# A nanobody against phenolic acid decarboxylase, one edit at a time

The nanobody covered a patch of β-strands and adjoining loops on bacterial phenolic acid decarboxylase. One part of the patch lay near the middle of the target's sequence, and another along its C-terminal strand.

Target sequence: MLNTILGARLSWHFANGWVFEPAIVGPDIVDYTLKAGPHAGRHAIQHFYYQRVAPGVETTVWYEESGALVHITWYLETQTVHRFAALPAWLAEDMTVYKGDNQDPAFIEKIKKLISQRQDYPRHILNDEGYFKVI

Starting binder: EVQLVESGGGLVQPGRSLTLSCAASGFISSFNFLGWYRQAPGKQRELVALILRGGTDYADSVKGRFTISRDNAKNSIYLQMNSLRPEDTALYYCAAIRFGRVLAYWGQGTQVTVSS

Structure prediction before any mutation:
């Protein structure tokens, strides 16, 4: 999977209407911009754990700067994905605070303050499907 | 468990139209995604058109020319292909996708050849 789309520009389309433009830019690195959703305009670089669980079925899993855990299962034969994500309660309550760039130190400091001041539990679970296209 | 059978392929001249049909043996309304895929010689299978809850999407190379649809009463999926080009030549498959244990059911494919 990752070798097949390495360096390609993609779009991810999830059932809740969120649209990402990710690129797999290294063996454990995804670079993405959010194009549709409450936090549209967000940019992030994330380092993922990778596993091939079956032919054509691969996983990428990472923690985000908020402490959110994101698990994407890629089904290469159909160009579809399954997402399981656990979001801090404060983040799920107002996704607009996540608009920003995790490469920006000022944004990271903002997120650190939210982590220290806001309630993490109960986590909000995204458990949904999507698809991807090469653009 | 579902079986899918494609039909409607053939040899056509550039600029012409074809309609592909996919008859299903089980309820297609029970699937998360329904789609058409194609595989040209020497290339990987690629998504052409997809029906999902509340909408459709297409590969960029076919947008504006191809239309996917379904008829739940006839338990069938269709691909209307207009303004066909030589690069549309491929074996076309329909697929019904259910997440969980069994990801996708595939048909055997129907050949479309666009040649002058």
């Amino acid at each position: 999977m990752l070798n097949t789309i390495l360096g390609a520009r993609l779009s991810w389309h999830f059932a809740n209407g969120w649209v990402f433009e990710p690129a797999i830019v290294g063996p454990d690195i995804v670079d993405y911009t959010l194009k549709a959703g409450p936090h549209a305009g967000r940019h992030a670089i994330q380092h993922f754990y990778y596993q091939r669980v079956a032919p054509g079925v691969e996983t990428t899993v990472w923690y985000e700067e908020s402490g959110a855990l994101v698990h994407i299962t890629w089904y290469l034969e159909t160009q579809t994905v399954h997402r399981f994500a656990a979001l801090p309660a404060w983040l799920a309550e107002d996704m607009t605070v996540y608009k920003g760039d995790n490469q920006d130190p000022a944004f990271i400091e903002k997120i650190k303050k939210l982590i220290s001041q806001r309630q993490d539990y109960p986590r909000h679970i995204l458990n949904d499907e999507g698809y991807f296209k090469v653009i | 468990e579902v079986q899918l059978v494609e039909s409607g392929g053939g040899l056509v001249q550039p600029g012409r139209s074809l309609t592909l049909s996919c008859a299903a043996s089980g309820f297609i309304s029970s699937f998360n995604f329904l789609g058409w895929y194609r595989q040209a010689p020497g290339k990987q299978r690629e998504l052409v058109a997809l029906i999902l809850r509340g909408g459709t999407d297409y590969a960029d190379s076919v947008k504006g020319r191809f239309t996917i649809s379904r008829d739940n009463a006839k338990n069938s999926i269709y691909l209307q292909m207009n303004s066909l080009r030589p690069e549309d030549t491929a074996l076309y498959y329909c697929a019904a996708i259910r997440f969980g244990r069994v990801l996708a059911y595939w048909g055997q494919g129907t050949q479309v050849t666009v040649s002058s």

On the target, Tyr75 and the stretch from Glu77 to Thr80 mainly faced the binder's CDR3 and framework, while the strand from Glu129 to Lys133 mainly faced CDR2. Binder Phe33, in CDR1, spanned the two. Numbering is sequential along each chain and follows no antibody scheme.

All structures were generated by a model, and all effects on binding were predicted from them rather than measured. Each round made one edit to the reference, the best design up to that point.

## Round 1: D57N

Binder Asp57, in CDR2, lay against target Tyr131 and Lys133, forming a hydrogen bond with the first and a salt bridge with the second. Put simply, D57N was predicted to make the binder stick far less tightly, and it was dropped.

The variant could not be placed reliably on the target. Asparagine has nearly the shape of aspartate but no charge, so loss of the salt bridge was the likely cause.

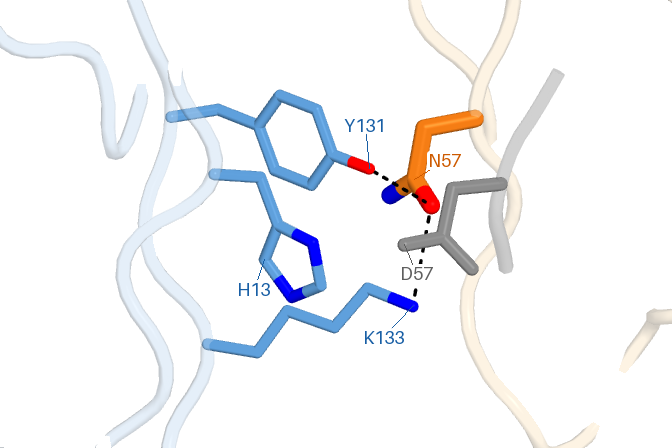
D57N is shown with the old side chain in gray, the new one in orange, and target His13, Tyr131 and Lys133 in blue. These views use one predicted model apiece and draw its polar contacts as dashes; the text follows the consensus of the predictions, so the two can differ.

## Round 2: Y58F

Binder Tyr58, in CDR2, made a backbone hydrogen bond to target Lys133. Relative to the reference, Y58F gave a roughly equivalent binder in the prediction, so tyrosine stayed.

Phe58 kept that bond, although binder Phe33 lost touch with target Glu129. A backbone contact presumably had no need of the side-chain hydroxyl.

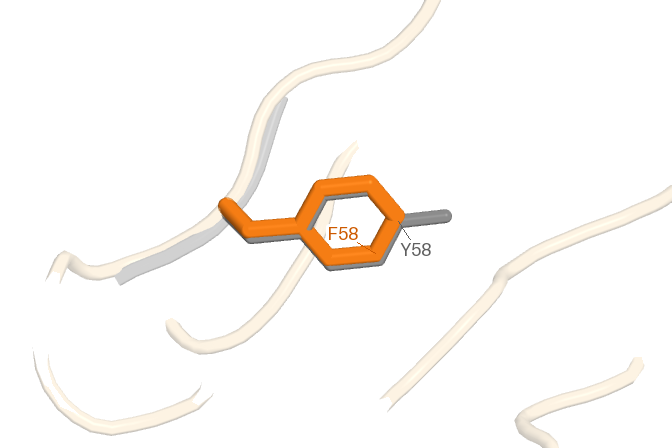
Y58F is shown with no target residue near enough to draw.

## Round 3: F99N

Binder Phe99, in CDR3, rested on target Tyr75, Thr80 and Glu129. Compared with the reference, the binder carrying F99N showed a loss of predicted affinity and was set aside.

No dependable bound arrangement emerged. A short polar amide may have suited this spot poorly, but there were no contacts to confirm that reading.

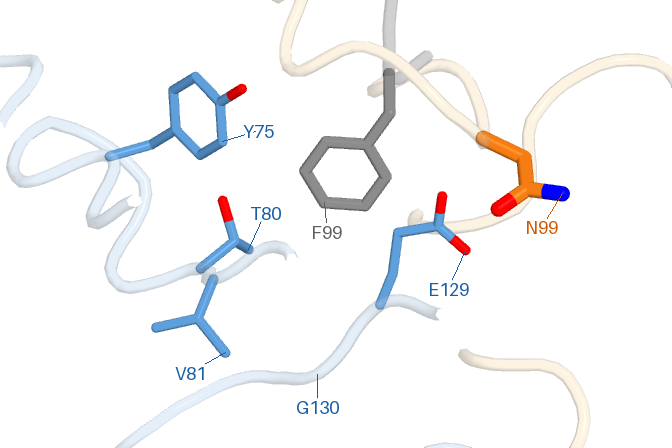
F99N is overlaid on the reference pose beside target Tyr75, Thr80 and Glu129.

## Round 4: L50W

Binder Leu50, in CDR2, leaned on target Tyr131. Variant L50W was predicted to be strongly affinity-lowering, and leucine was retained.

The position of this variant on the target was uncertain. The large, rigid indole probably did not fit the space that leucine had occupied.

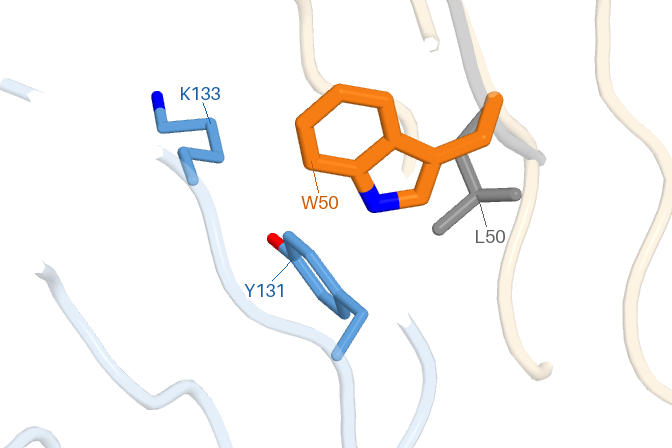
L50W is overlaid on the reference pose beside target Tyr131 and Lys133.

## Round 5: F99K

Lysine replaced binder Phe99, the ring touching target Tyr75, Thr80 and Glu129. In short, F99K was predicted to leave the binder sticking about as before, and the reference stood.

Lys99 found no lasting partner. Binder Phe33 lost target Glu129 and Gly130, and binder Asp60 lost its salt bridge to target Lys133. Meanwhile binder Leu52 reached Glu129 and Gly130, and binder Arg53 reached target Ala15. These shifts may have balanced out, which suggested that losing the ring did not alone explain the asparagine result.

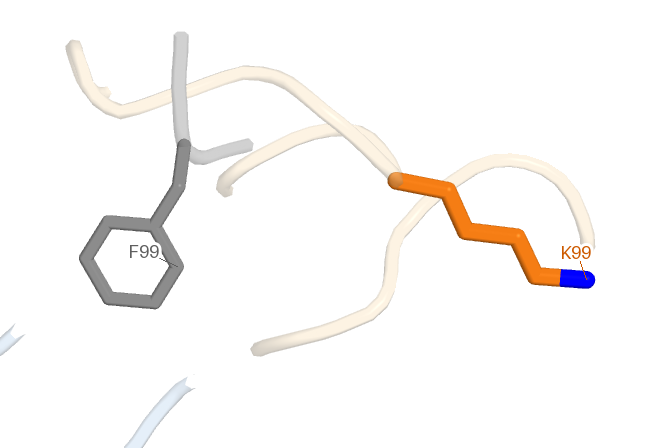
F99K is shown with the old binder overlaid on the new pose and no target residue near enough to draw.

## Round 6: L52F

Binder Leu52, in CDR2, also touched target Tyr131. Relative to the reference, L52F made the nanobody a better predicted binder, and this variant became the reference.

Phe52 touched the same tyrosine, so no new partner explained the gain. An aromatic ring may simply have offered Tyr131 a broader, flatter surface.

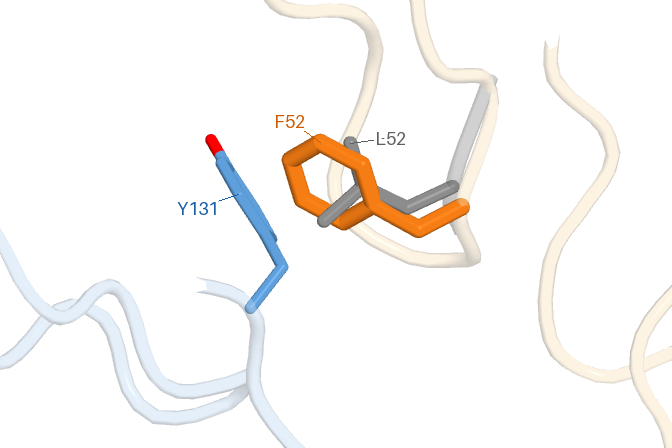
L52F is shown beside target Tyr131.

## Round 7: F33W

Binder Phe33 sat against target Thr80, Glu129 and Gly130. In comparison to the reference, the binder carrying F33W showed a loss of computed affinity, and the edit was discarded.

Trp33 kept those partners and added target Tyr131, so the contacts did not account for the loss. The larger ring may have crowded its neighbours: touching more of a target need not mean fitting it better.

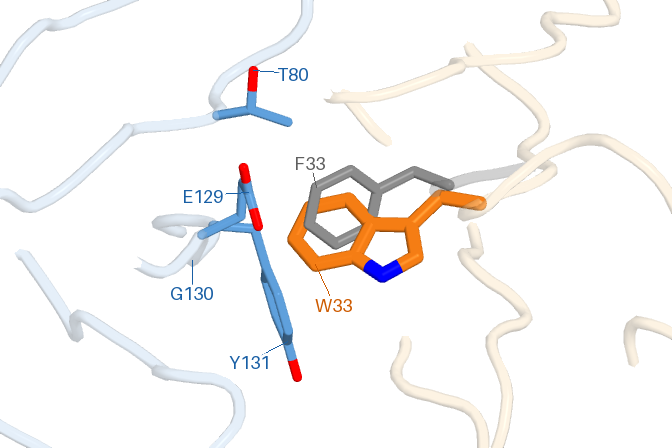
F33W is shown with target Thr80, Glu129, Gly130 and Tyr131.

## Round 8: F52M

Methionine replaced binder Phe52 where it met target Tyr131. Variant F52M was modelled as affinity-lowering, so phenylalanine remained.

Met52 still reached Tyr131. Elsewhere, binder Val102 met target Tyr75, and binder Trp106 lost its hydrogen bond to target Glu77. With both leucine and methionine behind phenylalanine, the position seemed to prefer a rigid ring to a more flexible hydrophobic chain.

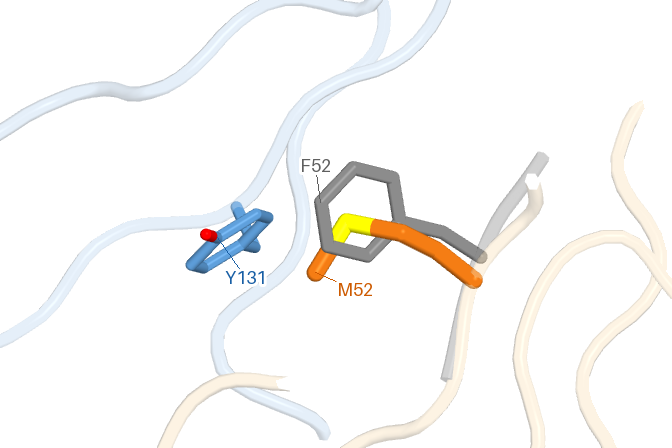
F52M is shown beside target Tyr131.

## Round 9: I97W

Binder Ile97, in CDR3, pressed against Thr78 in a target loop. Put simply, I97W was expected to make the binder stick far less tightly, and it was not kept.

The variant had no trustworthy placement. As at position 50, tryptophan was probably too bulky for a site filled by a compact aliphatic residue.

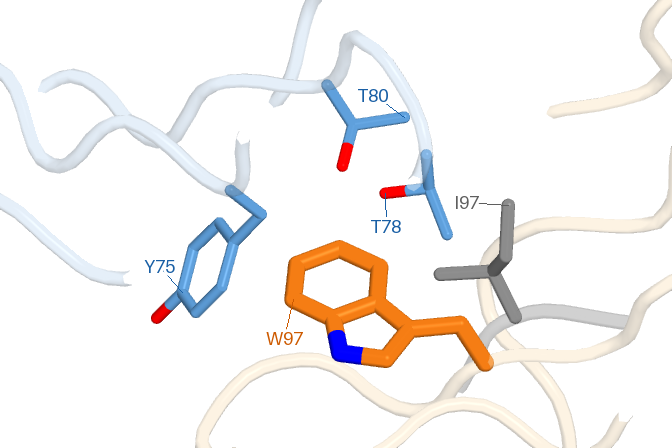
I97W is shown with target Tyr75, Thr78 and Thr80.

## Round 10: L103I

Binder Leu103, in CDR3, contacted target Tyr75. Relative to the reference, L103I yielded an essentially equivalent predicted binder, and leucine stayed.

Ile103 preserved the contact. This spot apparently accepted either branching pattern in a hydrophobic side chain of this size.

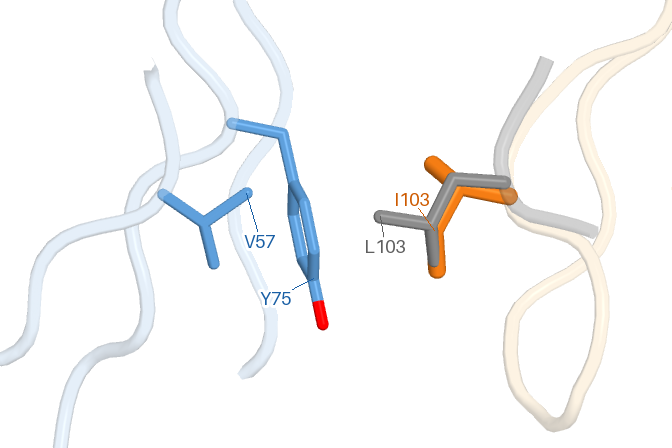
L103I is shown with target Val57 and Tyr75.

## Round 11: L50I

Isoleucine replaced binder Leu50 next to target Tyr131. Compared with the reference, the binder carrying L50I showed a gain in predicted affinity, and the edit was carried forward with L52F.

Ile50 still touched Tyr131. Binder Phe52 now also reached target Ala15 and Gly130, and binder Arg53 reached Ala15. Binder Phe99 lost target Tyr75, however, and binder Trp106 lost its hydrogen bond to target Glu77. Branching closer to the backbone, without tryptophan's bulk, may have seated CDR2 more snugly.

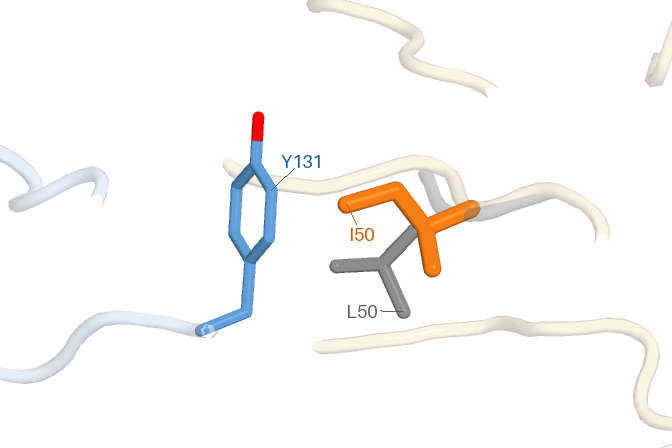
L50I is shown beside target Tyr131.

## Round 12: D57H

In the updated reference, binder Asp57 still hydrogen-bonded to target Tyr131 and paired with the charge of target Lys133. Variant D57H was predicted to be strongly affinity-lowering and was dropped.

His57 kept its bond and packing with Tyr131 but lost Lys133. Binder Leu47 lost its backbone hydrogen bond and packing with target Gln79, and binder Phe33 lost Tyr131. New contacts from binder Arg53 to target Asn127, Asp128 and Glu129 evidently did not compensate. The missing negative charge was again the likely cause.

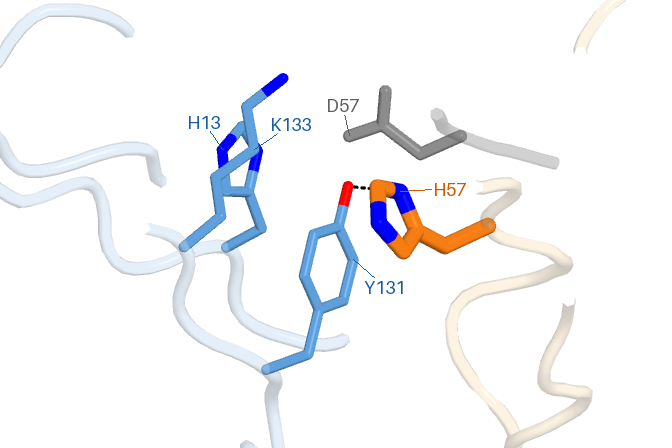
D57H is shown with target His13, Tyr131 and Lys133.

## Round 13: D57N

Asparagine again replaced binder Asp57, the partner of target Tyr131 and Lys133, now with L50I and L52F present. In short, D57N was predicted to make this binder, too, stick far less tightly, and aspartate remained.

Asn57 held on to Tyr131, hydrogen bond included, but lost Lys133, as did the backbone of binder Tyr58. Binder Leu47 no longer nestled against target Gln79, while binder Arg53 gained target Asp128 and Glu129. Since shape and hydrogen bonding to Tyr131 survived, the result pointed to the salt bridge.

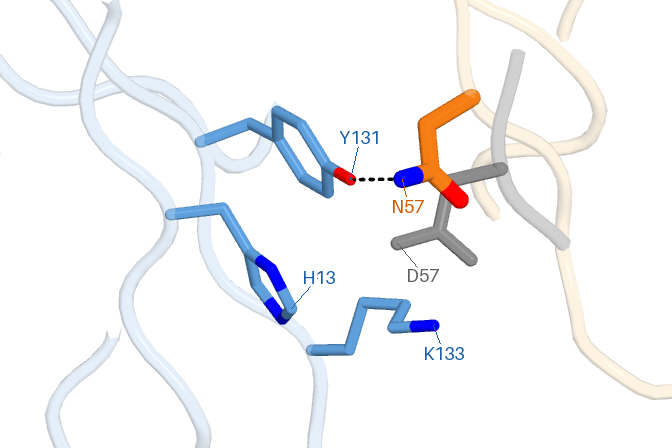
D57N is shown with target His13, Tyr131 and Lys133.

## Round 14: F99H

Binder Phe99 at this stage touched target Thr80 and Glu129. Relative to the reference, F99H gave a comparable binder in the prediction, so phenylalanine was retained.

His99 kept both partners, added target Tyr75 and Val81, and hydrogen-bonded to Thr80. Binder Asn32 also bonded to Glu129. The cost of stripping water from these polar groups may have cancelled the benefit.

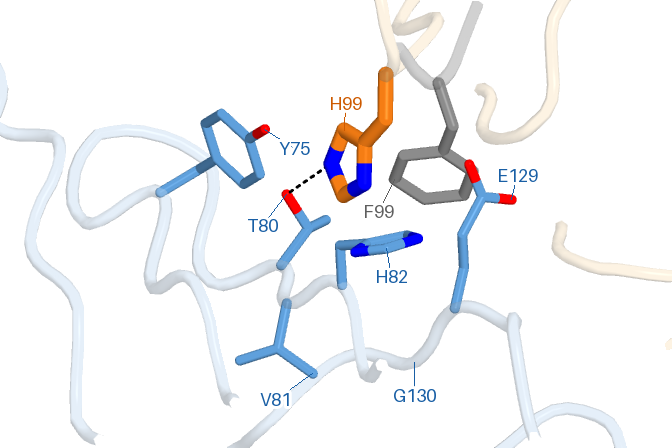
F99H is shown with target Tyr75, Thr80, Val81 and Glu129.

## Round 15: V102Y

Binder Val102, in CDR3, had no consistent contact with the target. In comparison to the reference, the binder carrying V102Y showed a gain in predicted affinity, and the edit was kept.

Tyr102 lay against target Tyr75 and hydrogen-bonded to target Thr78. The longer side chain probably bridged a gap, supplying both a ring for packing and a polar tip.

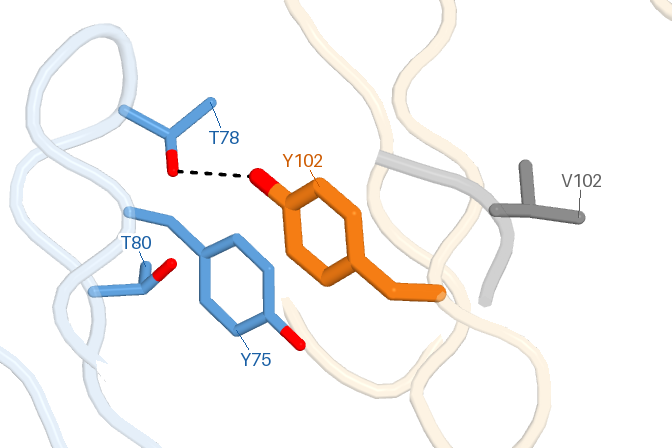
V102Y is shown with target Tyr75, Thr78 and Thr80.

## The resulting design

The best design carried L50I, L52F and V102Y. It was predicted to bind far better than the start, although its modelled interface was only moderately certain.

Final binder: EVQLVESGGGLVQPGRSLTLSCAASGFISSFNFLGWYRQAPGKQRELVAIIFRGGTDYADSVKGRFTISRDNAKNSIYLQMNSLRPEDTALYYCAAIRFGRYLAYWGQGTQVTVSS

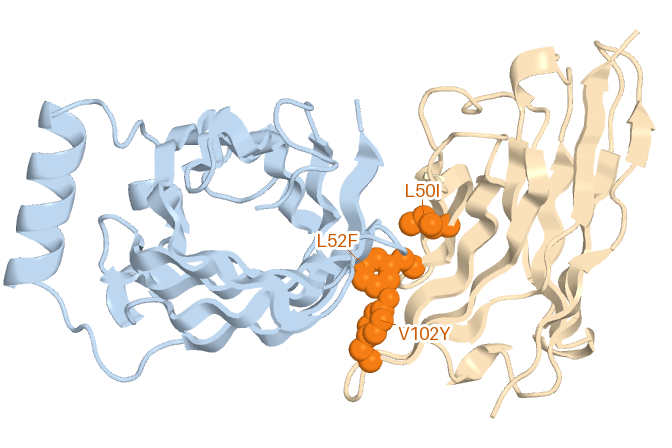
The whole complex is shown with the target in pale blue, the binder in pale orange, and side chains that differ from the start as orange spheres.

## What this target wants from a binder

Along the target's C-terminal strand, the predictions favored a negatively charged aspartate at binder position 57, paired with target Lys133. Around target Tyr131, they favored a compact β-branched isoleucine at binder position 50 and a phenyl ring at 52, with phenylalanine preferred to tryptophan at 33.

Near target Tyr75 and Thr78, they favored isoleucine over tryptophan at binder position 97, and a tyrosine at 102 that reached both residues. Binder positions 58 and 103 tolerated conservative swaps, and 99 accepted phenylalanine, lysine or histidine. Binder framework residues Tyr37, Leu47, Asp60 and Trp106 also contacted the target but were never varied.

The predictions argued against removing the charge at binder position 57, placing asparagine at 99, or putting tryptophan at 33 and especially at 50 or 97.